The starting design is a nanobody that lies across the strands and a neighbouring helix of a SnoaL-like domain-containing protein from Actinomycetota. All structures and outcomes here are computational predictions, and none comes from an assay. Numbering runs sequentially along each chain, not by an antibody scheme.

Target: MTTSEMATVLAWHDALNAGDIDTLLRLSSDDIEIGDAHGAGQGHVALRDWAQSLGATVEAGRIYVNDGVVVVEERITSPAGESRSAASAFRVVHDHVTSVFRHDDLAAALAATELTEADLTG

Starting design: QVQLVESGGGVVQTGDSLMLSCTVSGHISRNSLLGWFRQTPRKQREFVAAIFNVGDSKIYGNSVKGRFTVSRDNAKNMVYLRMNSLKPEDTAVYFCAVARTAFARFLSPEGYPYWGQGTQVTVSS

Here is the predicted structure of the unmutated complex.
């Protein structure tokens, strides 16, 4: 079990959902790369802007971990209560997130990272 | 072991469209990320767009979002960049690049170990 990577990503999600930007930045490398269907950015300024504009709650589902790569199945709920599924792929180095990309679904995220059901935690 | 050859560059006018192609030969993994960068003489390479080798996830740089489209044809081992509404600021050498893992750094040139030789795009006023 690679609890360090998993713990980092879970704390990152908790900080995001709580609007705790200071903690989110501390858990992220200075040159973190963030991407999704709407755009991409690099660094703490980009991460802060992305987090502050999100407006949604991101609940973690299944989590896959291998060698510094974490895939998290996500349920994204808008303030209006509408939900959608997605999955994010994280790279974690020394307890800091160095990249995150939100894929359209779990299958896309697993294919992009070559993680499999053998990598499922919990 | 991976070779990349860009084509389709040229001289066009402001407002024109142009499509660049990149032929990818050699073995690439299913989790590769296929990207486009551009460079002017005194600047570092700027990220333009990328597409995952499996699935349809795409990434666009802010300066080209809404104007450029990246696509791929895996049966032909081709990656494309459709450039619409071209501006003089789009003038650059355009490079195709491949990262061995889609999880590598996707906005930075350092994440891409394989590069083509580049194709010049010049947009006249």
């Amino acid at each position: 079990m690679t609890t360090s990577e998993m713990a980092t990503v879970l704390a990152w999600h908790d900080a995001l959902n709580a609007g705790d930007i200071d903690t989110l930045l501390r858990l992220s490398s200075d040159d973190i790369e963030i991407g999704d269907a709407h755009g991409a950015g690099q660094g703490h300024v980009a991460l802060r802007d992305w987090a502050q504009s999100l407006g949604a709650t991101v609940e973690a589902g299944r989590i896959y971990v291998n060698d510094g790569v974490v895939v998290v199945e996500e349920r994204i709920t808008s303030p209006a209560g509408e939900s959608r599924s997605a999955a994010s792929a994280f790279r974690v180095v020394h307890d800091h997130v160095t990249s995150v990309f939100r894929h359209d679904d779990l299958a896309a995220a697993l294919a992009a990272t070559e993680l499999t059901e053998a990598d499922l935690t919990g | 072991q991976v070779q990349l050859v860009e084509s389709g560059g040229g001289v066009v006018q402001t407002g024109d469209s142009l499509m660049l192609s990149c032929t990818v030969s050699g073995h690439i993994s299913r989790n590769s990320l296929l990207g486009w960068f551009r460079q002017t003489p005194r600047k570092q390479r700027e990220f333009v767009a990328a597409i995952f080798n499996v699935g349809d996830s795409k990434i666009y740089g802010n300066s080209v979002k809404g104007r450029f489209t990246v696509s791929r044809d895996n049966a032909k081992n081709m990656v494309y960049l459709r450039m619409n509404s071209l501006k003089p600021e789009d003038t650059a050498v355009y490079f195709c690049a491949v990262a061995r893992t889609a999880f590598a750094r996707f906005l930075s040139p350092e994440g891409y170990p394989y590069w083509g030789q580049g194709t010049q795009v010049t947009v006249s006023s």

The binder's CDR3 runs along the target strand carrying Glu33, hydrogen-bonding to that residue through the backbone of positions 106 to 108. From CDR2, Phe52, Ser57 and Ile59 gather around target Phe101, while Asn31 in CDR1 rests on target Ala112 and Glu114. Each mutant is made from and compared with the reference, the best design so far.

The first mutant changes Phe103 to Ala, Phe106 to Val and Leu107 to Tyr, all in CDR3, and underperforms the reference by a wide margin in silico. In the reference, binder Phe103 packs against target Val69, Ala89, Arg91 and Thr113. Binder Phe106 covers target Glu33 to Gly35 and Phe101, and Leu107 lies on target Glu33, Ala40 and Gly41. The mutant cannot be placed reliably, and no one substitution can be blamed.

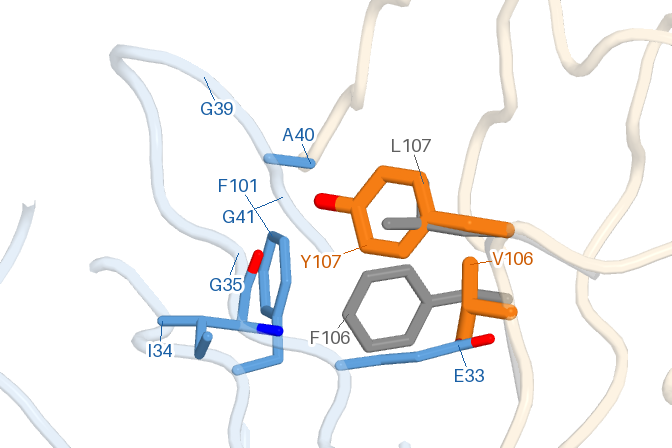
Leu107 to Tyr and Phe106 to Val laid onto the earlier pose, with old side chains gray, new ones orange and target residues, including Glu33, Ala40 and Phe101, blue. The close-ups each come from a single predicted structure, whose polar contacts are dashed; the description keeps to bonds found in a majority of the models.

Changing Arg105 to Phe in CDR3 gives a mutant that underperforms in silico. The arginine forms salt bridges with target Asp31 and Glu33 and hydrogen-bonds to the Asp31 backbone. Phenylalanine only packs on Glu33, so the likely cost is the missing positive charge at an acidic patch.

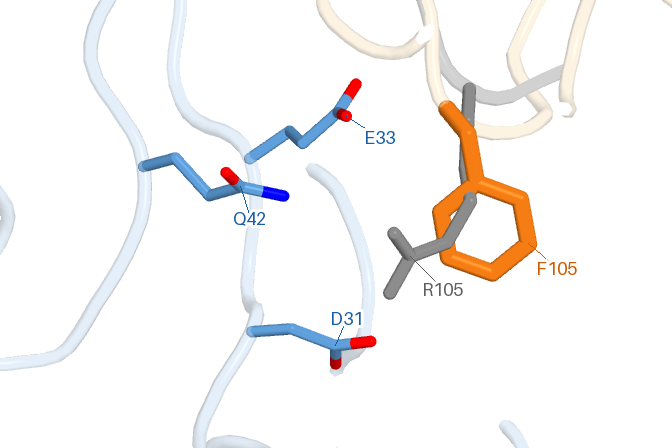
Arg105 to Phe beside target Asp31, Glu33 and Gln42.

With Phe106 to Asn alone, the binder underperforms in silico. No dependable pose emerges. A small polar amide is probably a poor replacement for a ring that spreads over target Ile34, Gly35 and Phe101.

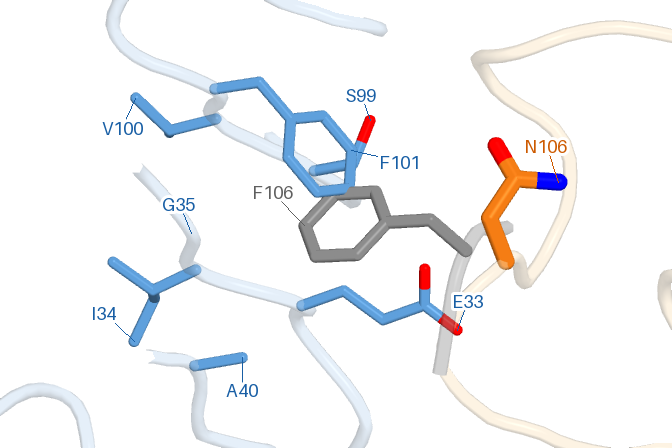
Phe106 to Asn near target Glu33, Ile34, Gly35 and Phe101.

Asn31 to Ser, in CDR1, outperforms the reference in silico and is carried forward. Serine keeps the packing on target Ala112 and Glu114 and adds a hydrogen bond to Glu114. Its short side chain seems to put a donor where the glutamate can use it.

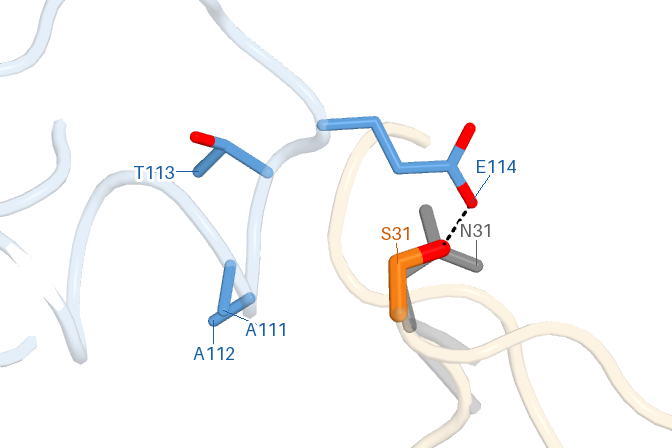
Asn31 to Ser by target Ala112, Thr113 and Glu114.

Pairing Ser57 to Leu in CDR2 with Phe106 to Trp makes the binder underperform severely in silico. Binder Ser57 touches target Phe101 and hydrogen-bonds to His103, a bond that leucine's side chain cannot make. Both substitutions add bulk around target Phe101, so crowding is possible, but the mutant has no reliable pose to confirm it.

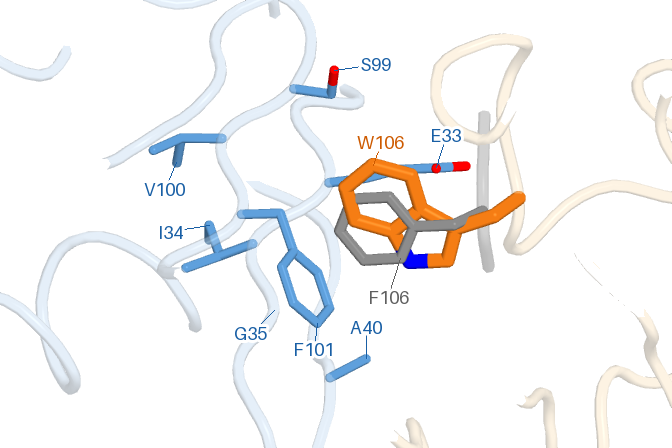
Phe106 to Trp near target Glu33, Gly35 and Phe101.

Arg30 to Leu in CDR1, Lys58 to His in CDR2 and Arg100 to His in CDR3 together perform on a par with the reference in silico and are not kept. Binder position 30 grazes target Ala111 and Glu114 both before and after, as position 58 does target Asp36 and Phe101. Position 100 loses a faint contact with target Glu114. These peripheral side chains appear to contribute little.

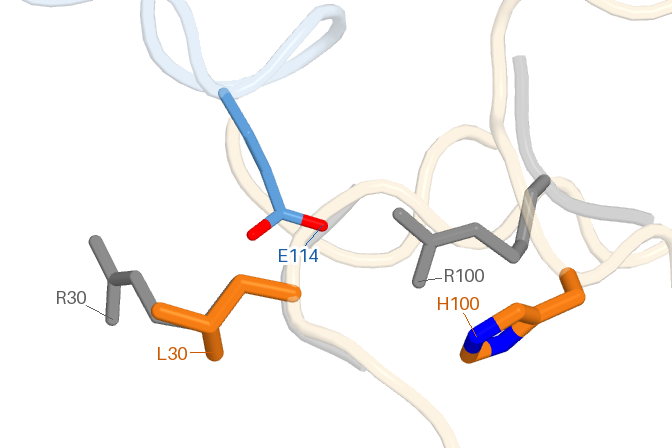
Arg30 to Leu and Arg100 to His, with target Glu114.

The Arg105 to Pro mutant underperforms in silico. Proline only brushes target Glu33, giving up both salt bridges and the hydrogen bond to target Asp31. It also restricts the backbone, but the loss of charge it shares with phenylalanine is the simpler explanation.

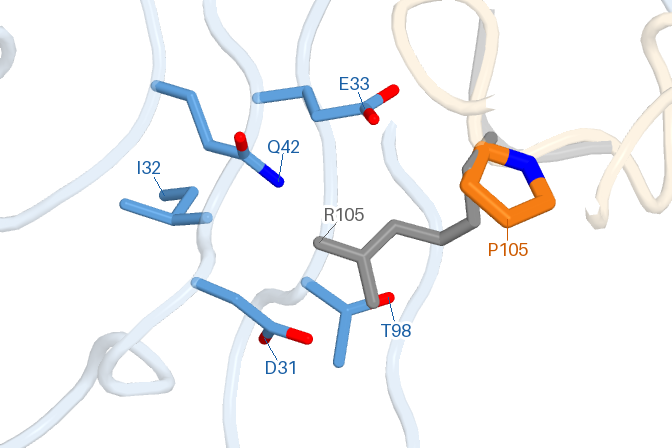
Arg105 to Pro beside target Asp31 and Glu33.

Ser57 to Thr, Arg100 to Lys and, in CDR3, Ser108 to Arg combine to underperform heavily in silico. The first two are conservative. The third replaces a small hydroxyl group, hydrogen-bonded to target Glu33 and Gln42, with a long charged chain that may not fit. That is only a suspicion, since the substitutions come together and the pose is uncertain.

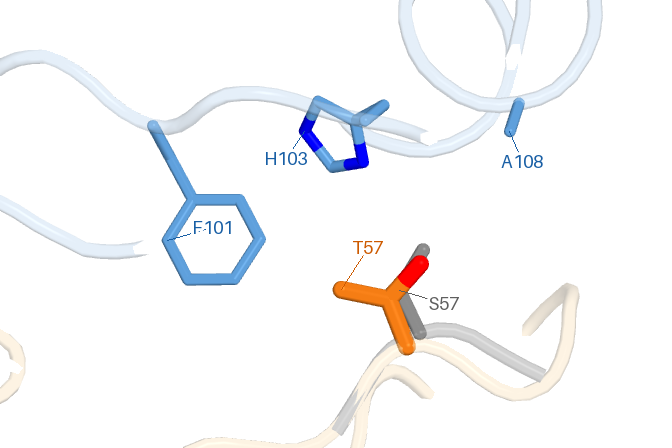
Ser57 to Thr near target Phe101, His103 and Ala108.

Phe106 to Leu, on its own, greatly underperforms the reference in silico. Leucine keeps the backbone hydrogen bond to target Glu33 but loses the packing on Glu33, Ile34, Gly35 and Phe101. Binder Ser108 also loses a hydrogen bond to Glu33, and a new backbone bond between binder Tyr60 and target Ala40 does not compensate. Hydrophobicity alone seems insufficient here, although the contacts do not explain why leucine costs more than asparagine.

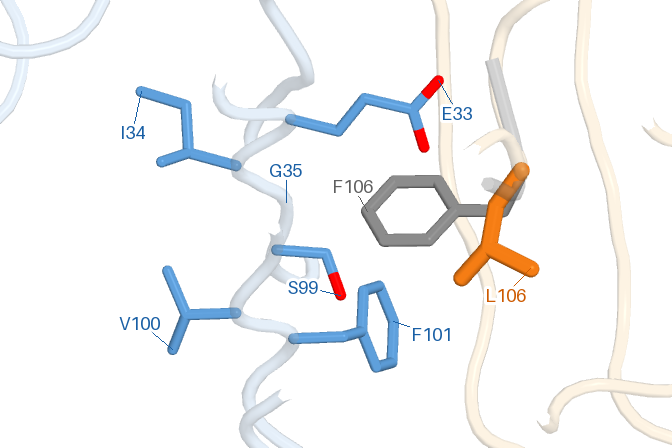
Phe106 to Leu near target Glu33, Ile34, Gly35 and Phe101.

When Phe106 to Leu is joined by Leu107 to Met, the mutant underperforms by a long way in silico. Both positions normally hold the loop against target Glu33, and now no convincing pose is found. The substitution at 106 is costly by itself, so this says little about methionine.

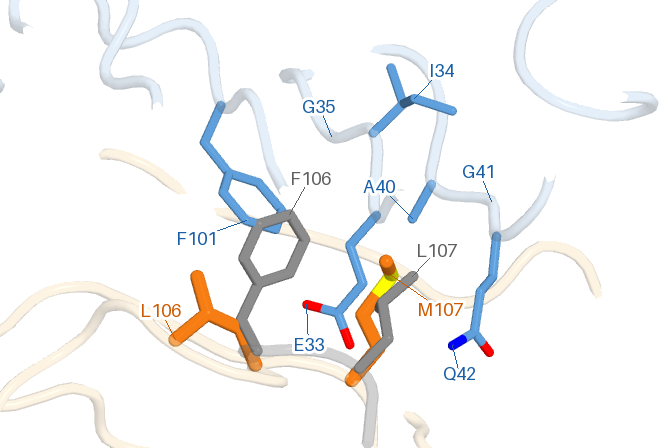
Leu107 to Met and Phe106 to Leu along target Glu33 to Gly35 and Ala40 to Gln42.

Ala104 to Arg with Pro113 to Asp, both in CDR3, outperforms the reference in silico, and both are carried forward. Neither original residue has a lasting contact with the target. The arginine lightly touches target Thr98 and Ser99, while the aspartate still makes no stable contact. These contacts do not explain the gain, which could involve the loop's shape and cannot be assigned to either substitution.

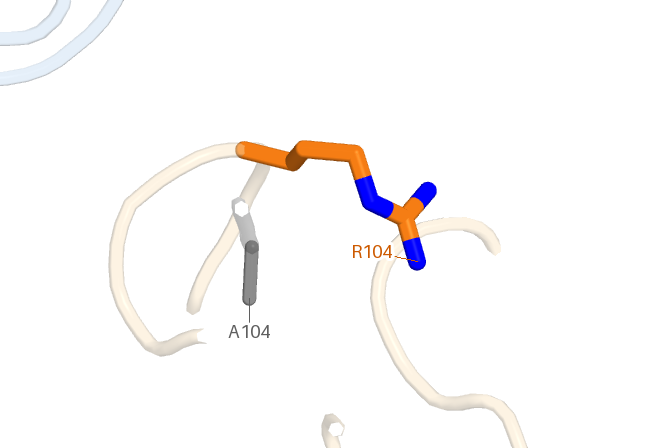
Ala104 to Arg, with no target residue close enough to be drawn.

A mutant carrying Ser29 to Thr in CDR1, Phe52 to Tyr in CDR2 and Leu107 to Phe underperforms sharply in silico. Binder Ser29 is only at the fringe, by target Glu114, but Phe52 packs on target Phe101, His103 and Ala112, and Leu107 on target Glu33, Ala40 and Gly41. An added hydroxyl or a larger side chain could disturb those sites, though no trustworthy pose is available to tell.

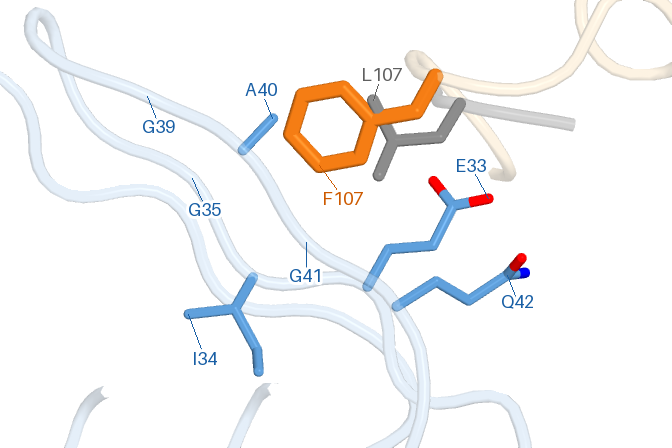
Leu107 to Phe by target Glu33, Ala40, Gly41 and Gln42.

Ser31 to Phe, Phe103 to Gln and Leu107 to Asn together underperform markedly in silico. In the current reference, binder Ser31 hydrogen-bonds to target Glu114, and Phe103 packs on target Thr113 while its backbone bonds to Ser99. The mutant removes the serine hydroxyl and turns two hydrophobic side chains polar. Its placement is unresolved, and the effects cannot be separated.

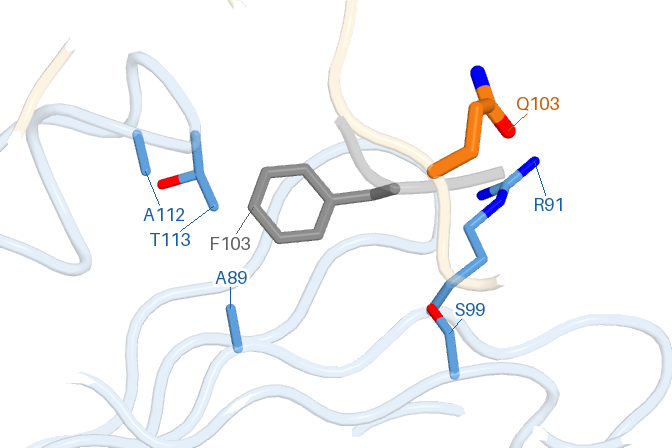
Phe103 to Gln laid onto the earlier pose, near target Arg91, Ser99 and Thr113.

As a single substitution, Leu107 to Gln underperforms drastically in silico. Leucine offers a compact nonpolar surface to target Ala40, Gly41 and Glu33, whereas the glutamine mutant has no well-defined pose. A polar amide probably suits that patch poorly, and losing the packing may loosen the neighbouring backbone bonds.

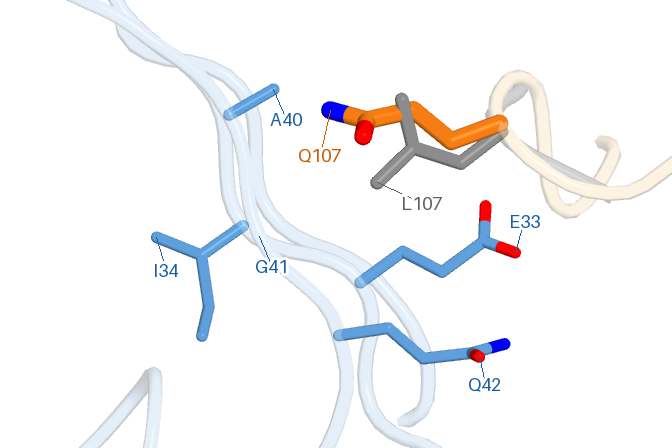
Leu107 to Gln laid onto the earlier pose, by target Glu33, Ala40 and Gly41.

Gly55 to Asp and Ser57 to Thr in CDR2, together with Phe103 to Ala, outperform the reference in silico, and all three are carried forward. Binder Thr57 trades the hydrogen bond to target His103 for packing on Ala37 and Phe101. Binder Ala103 touches target Val69 and Thr113, without the former backbone bond to Ser99. Binder Asp55 brings a previously uninvolved position near the like charge of target Asp104, which is unlikely to help.

Nearby, binder Ala102 gains a backbone hydrogen bond with target Ala112, and binder Thr101 packs on target Glu114. Binder Ser31 shifts from target Thr113 to Ala112 and loses its backbone bond to Glu114, and binder Arg30 stops packing on Glu114. Removing the ring may let CDR3 settle closer, but no substitution is isolated. Thr57 and Ala103 each appeared in an underperforming mutant earlier, which shows how a combination can hide a tolerated substitution.

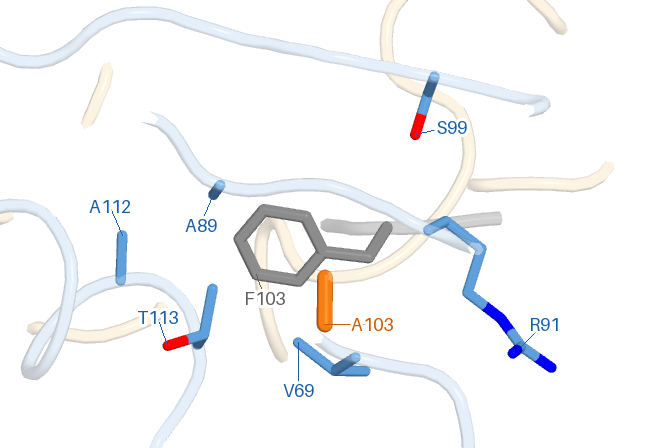
Phe103 to Ala among target Val69, Arg91, Ala112 and Thr113.

Combining Ser31 to Tyr with Phe106 to Ile yields a mutant that underperforms substantially in silico. Tyrosine loses the serine's hold on target Ala112 and Glu114. Isoleucine keeps the backbone bond to target Glu33 but packs only on Phe101, whereas phenylalanine also reaches Glu33 to Gly35 and Val100. Binder Arg104 loses the backbone bond it now makes to target Ser99 in the reference. Both substitutions plausibly contribute.

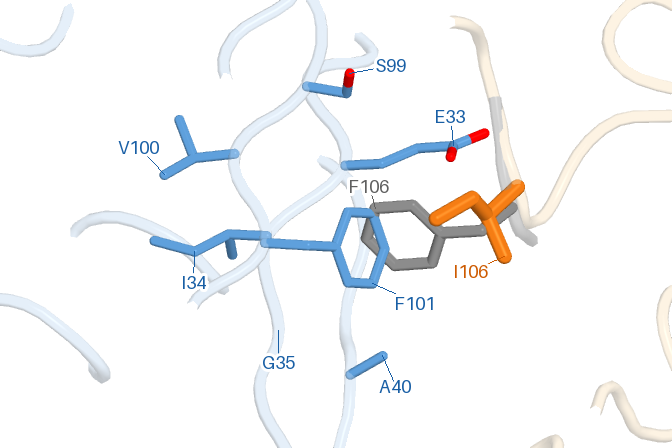
Phe106 to Ile near target Glu33, Gly35, Val100 and Phe101.

Tested alone, Phe106 to Trp strongly underperforms in silico. The mutant has no reliable pose, so being aromatic is apparently not enough. Taken with the smaller replacements, this suggests that the site between target Gly35 and Phe101 fits the size and shape of a phenyl ring.

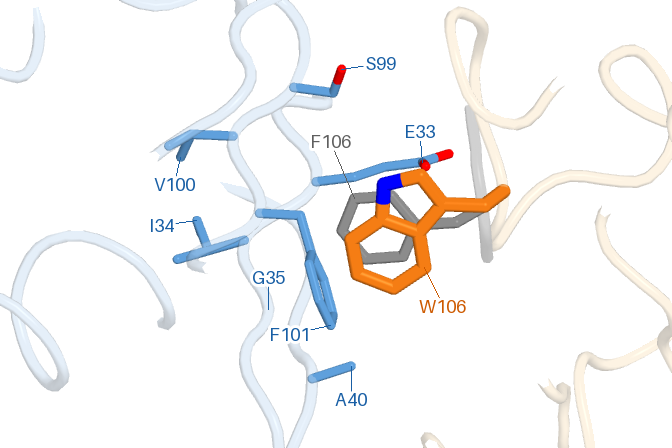
Phe106 to Trp near target Ile34, Gly35, Val100 and Phe101.

Ala103 to Gly plus Leu107 to Phe underperforms the reference by a large margin in silico. Glycine reduces the packing on target Val69 and Thr113 to glancing contact, and binder Ala102 no longer packs on target Ala112. Binder Phe107 retains leucine's contacts and adds target Gln42, so a wider footprint does not ensure a better design. The missing methyl group, a looser loop or strain from the ring could each be responsible.

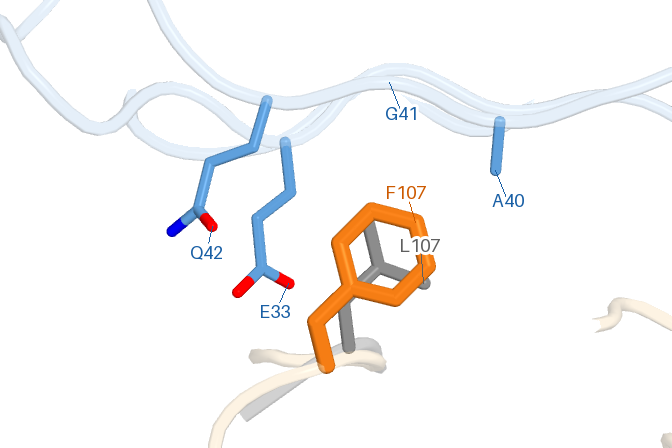
Leu107 to Phe by target Glu33, Ala40, Gly41 and Gln42.

The best design overall carries Asn31 to Ser, Gly55 to Asp, Ser57 to Thr, Phe103 to Ala, Ala104 to Arg and Pro113 to Asp. It far outperforms the starting design in silico, and its interface is predicted with confidence.

Final design: QVQLVESGGGVVQTGDSLMLSCTVSGHISRSSLLGWFRQTPRKQREFVAAIFNVDDTKIYGNSVKGRFTVSRDNAKNMVYLRMNSLKPEDTAVYFCAVARTAARRFLSPEGYDYWGQGTQVTVSS

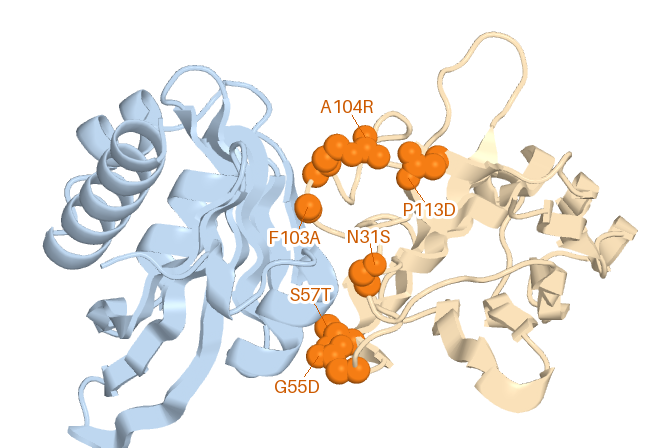
The final complex, with the target pale blue, the binder pale orange and side chains that differ from the start as orange spheres.

The predictions favor a binder whose CDR3 backbone at positions 106 to 108 hydrogen-bonds to target Glu33. Along that stretch, they favor the positive charge of Arg105 against target Asp31 and Glu33, the phenyl ring of Phe106 across target Ile34, Gly35 and Phe101, and the nonpolar Leu107 on target Ala40 and Gly41. Ser108 adds a hydroxyl bond to Glu33, though it is never varied alone.

Around this core, the predictions favor a small hydrogen-bond donor, serine, at binder position 31 facing target Glu114. The best design also packs Phe52, Thr57 and Ile59 on target Phe101 and sets a small Ala103 against target Val69 and Thr113. Support for Thr57 and Ala103, as for Asp55, Arg104 and Asp113, comes only from combinations.

The clearest things to avoid for predicted binding are removing the charge at binder position 105, making 106 smaller or larger, and putting a polar amide at 107. Aromatic residues at 31 or 107, glycine at 103 and arginine at 108 also warrant caution, though each appears only alongside other substitutions.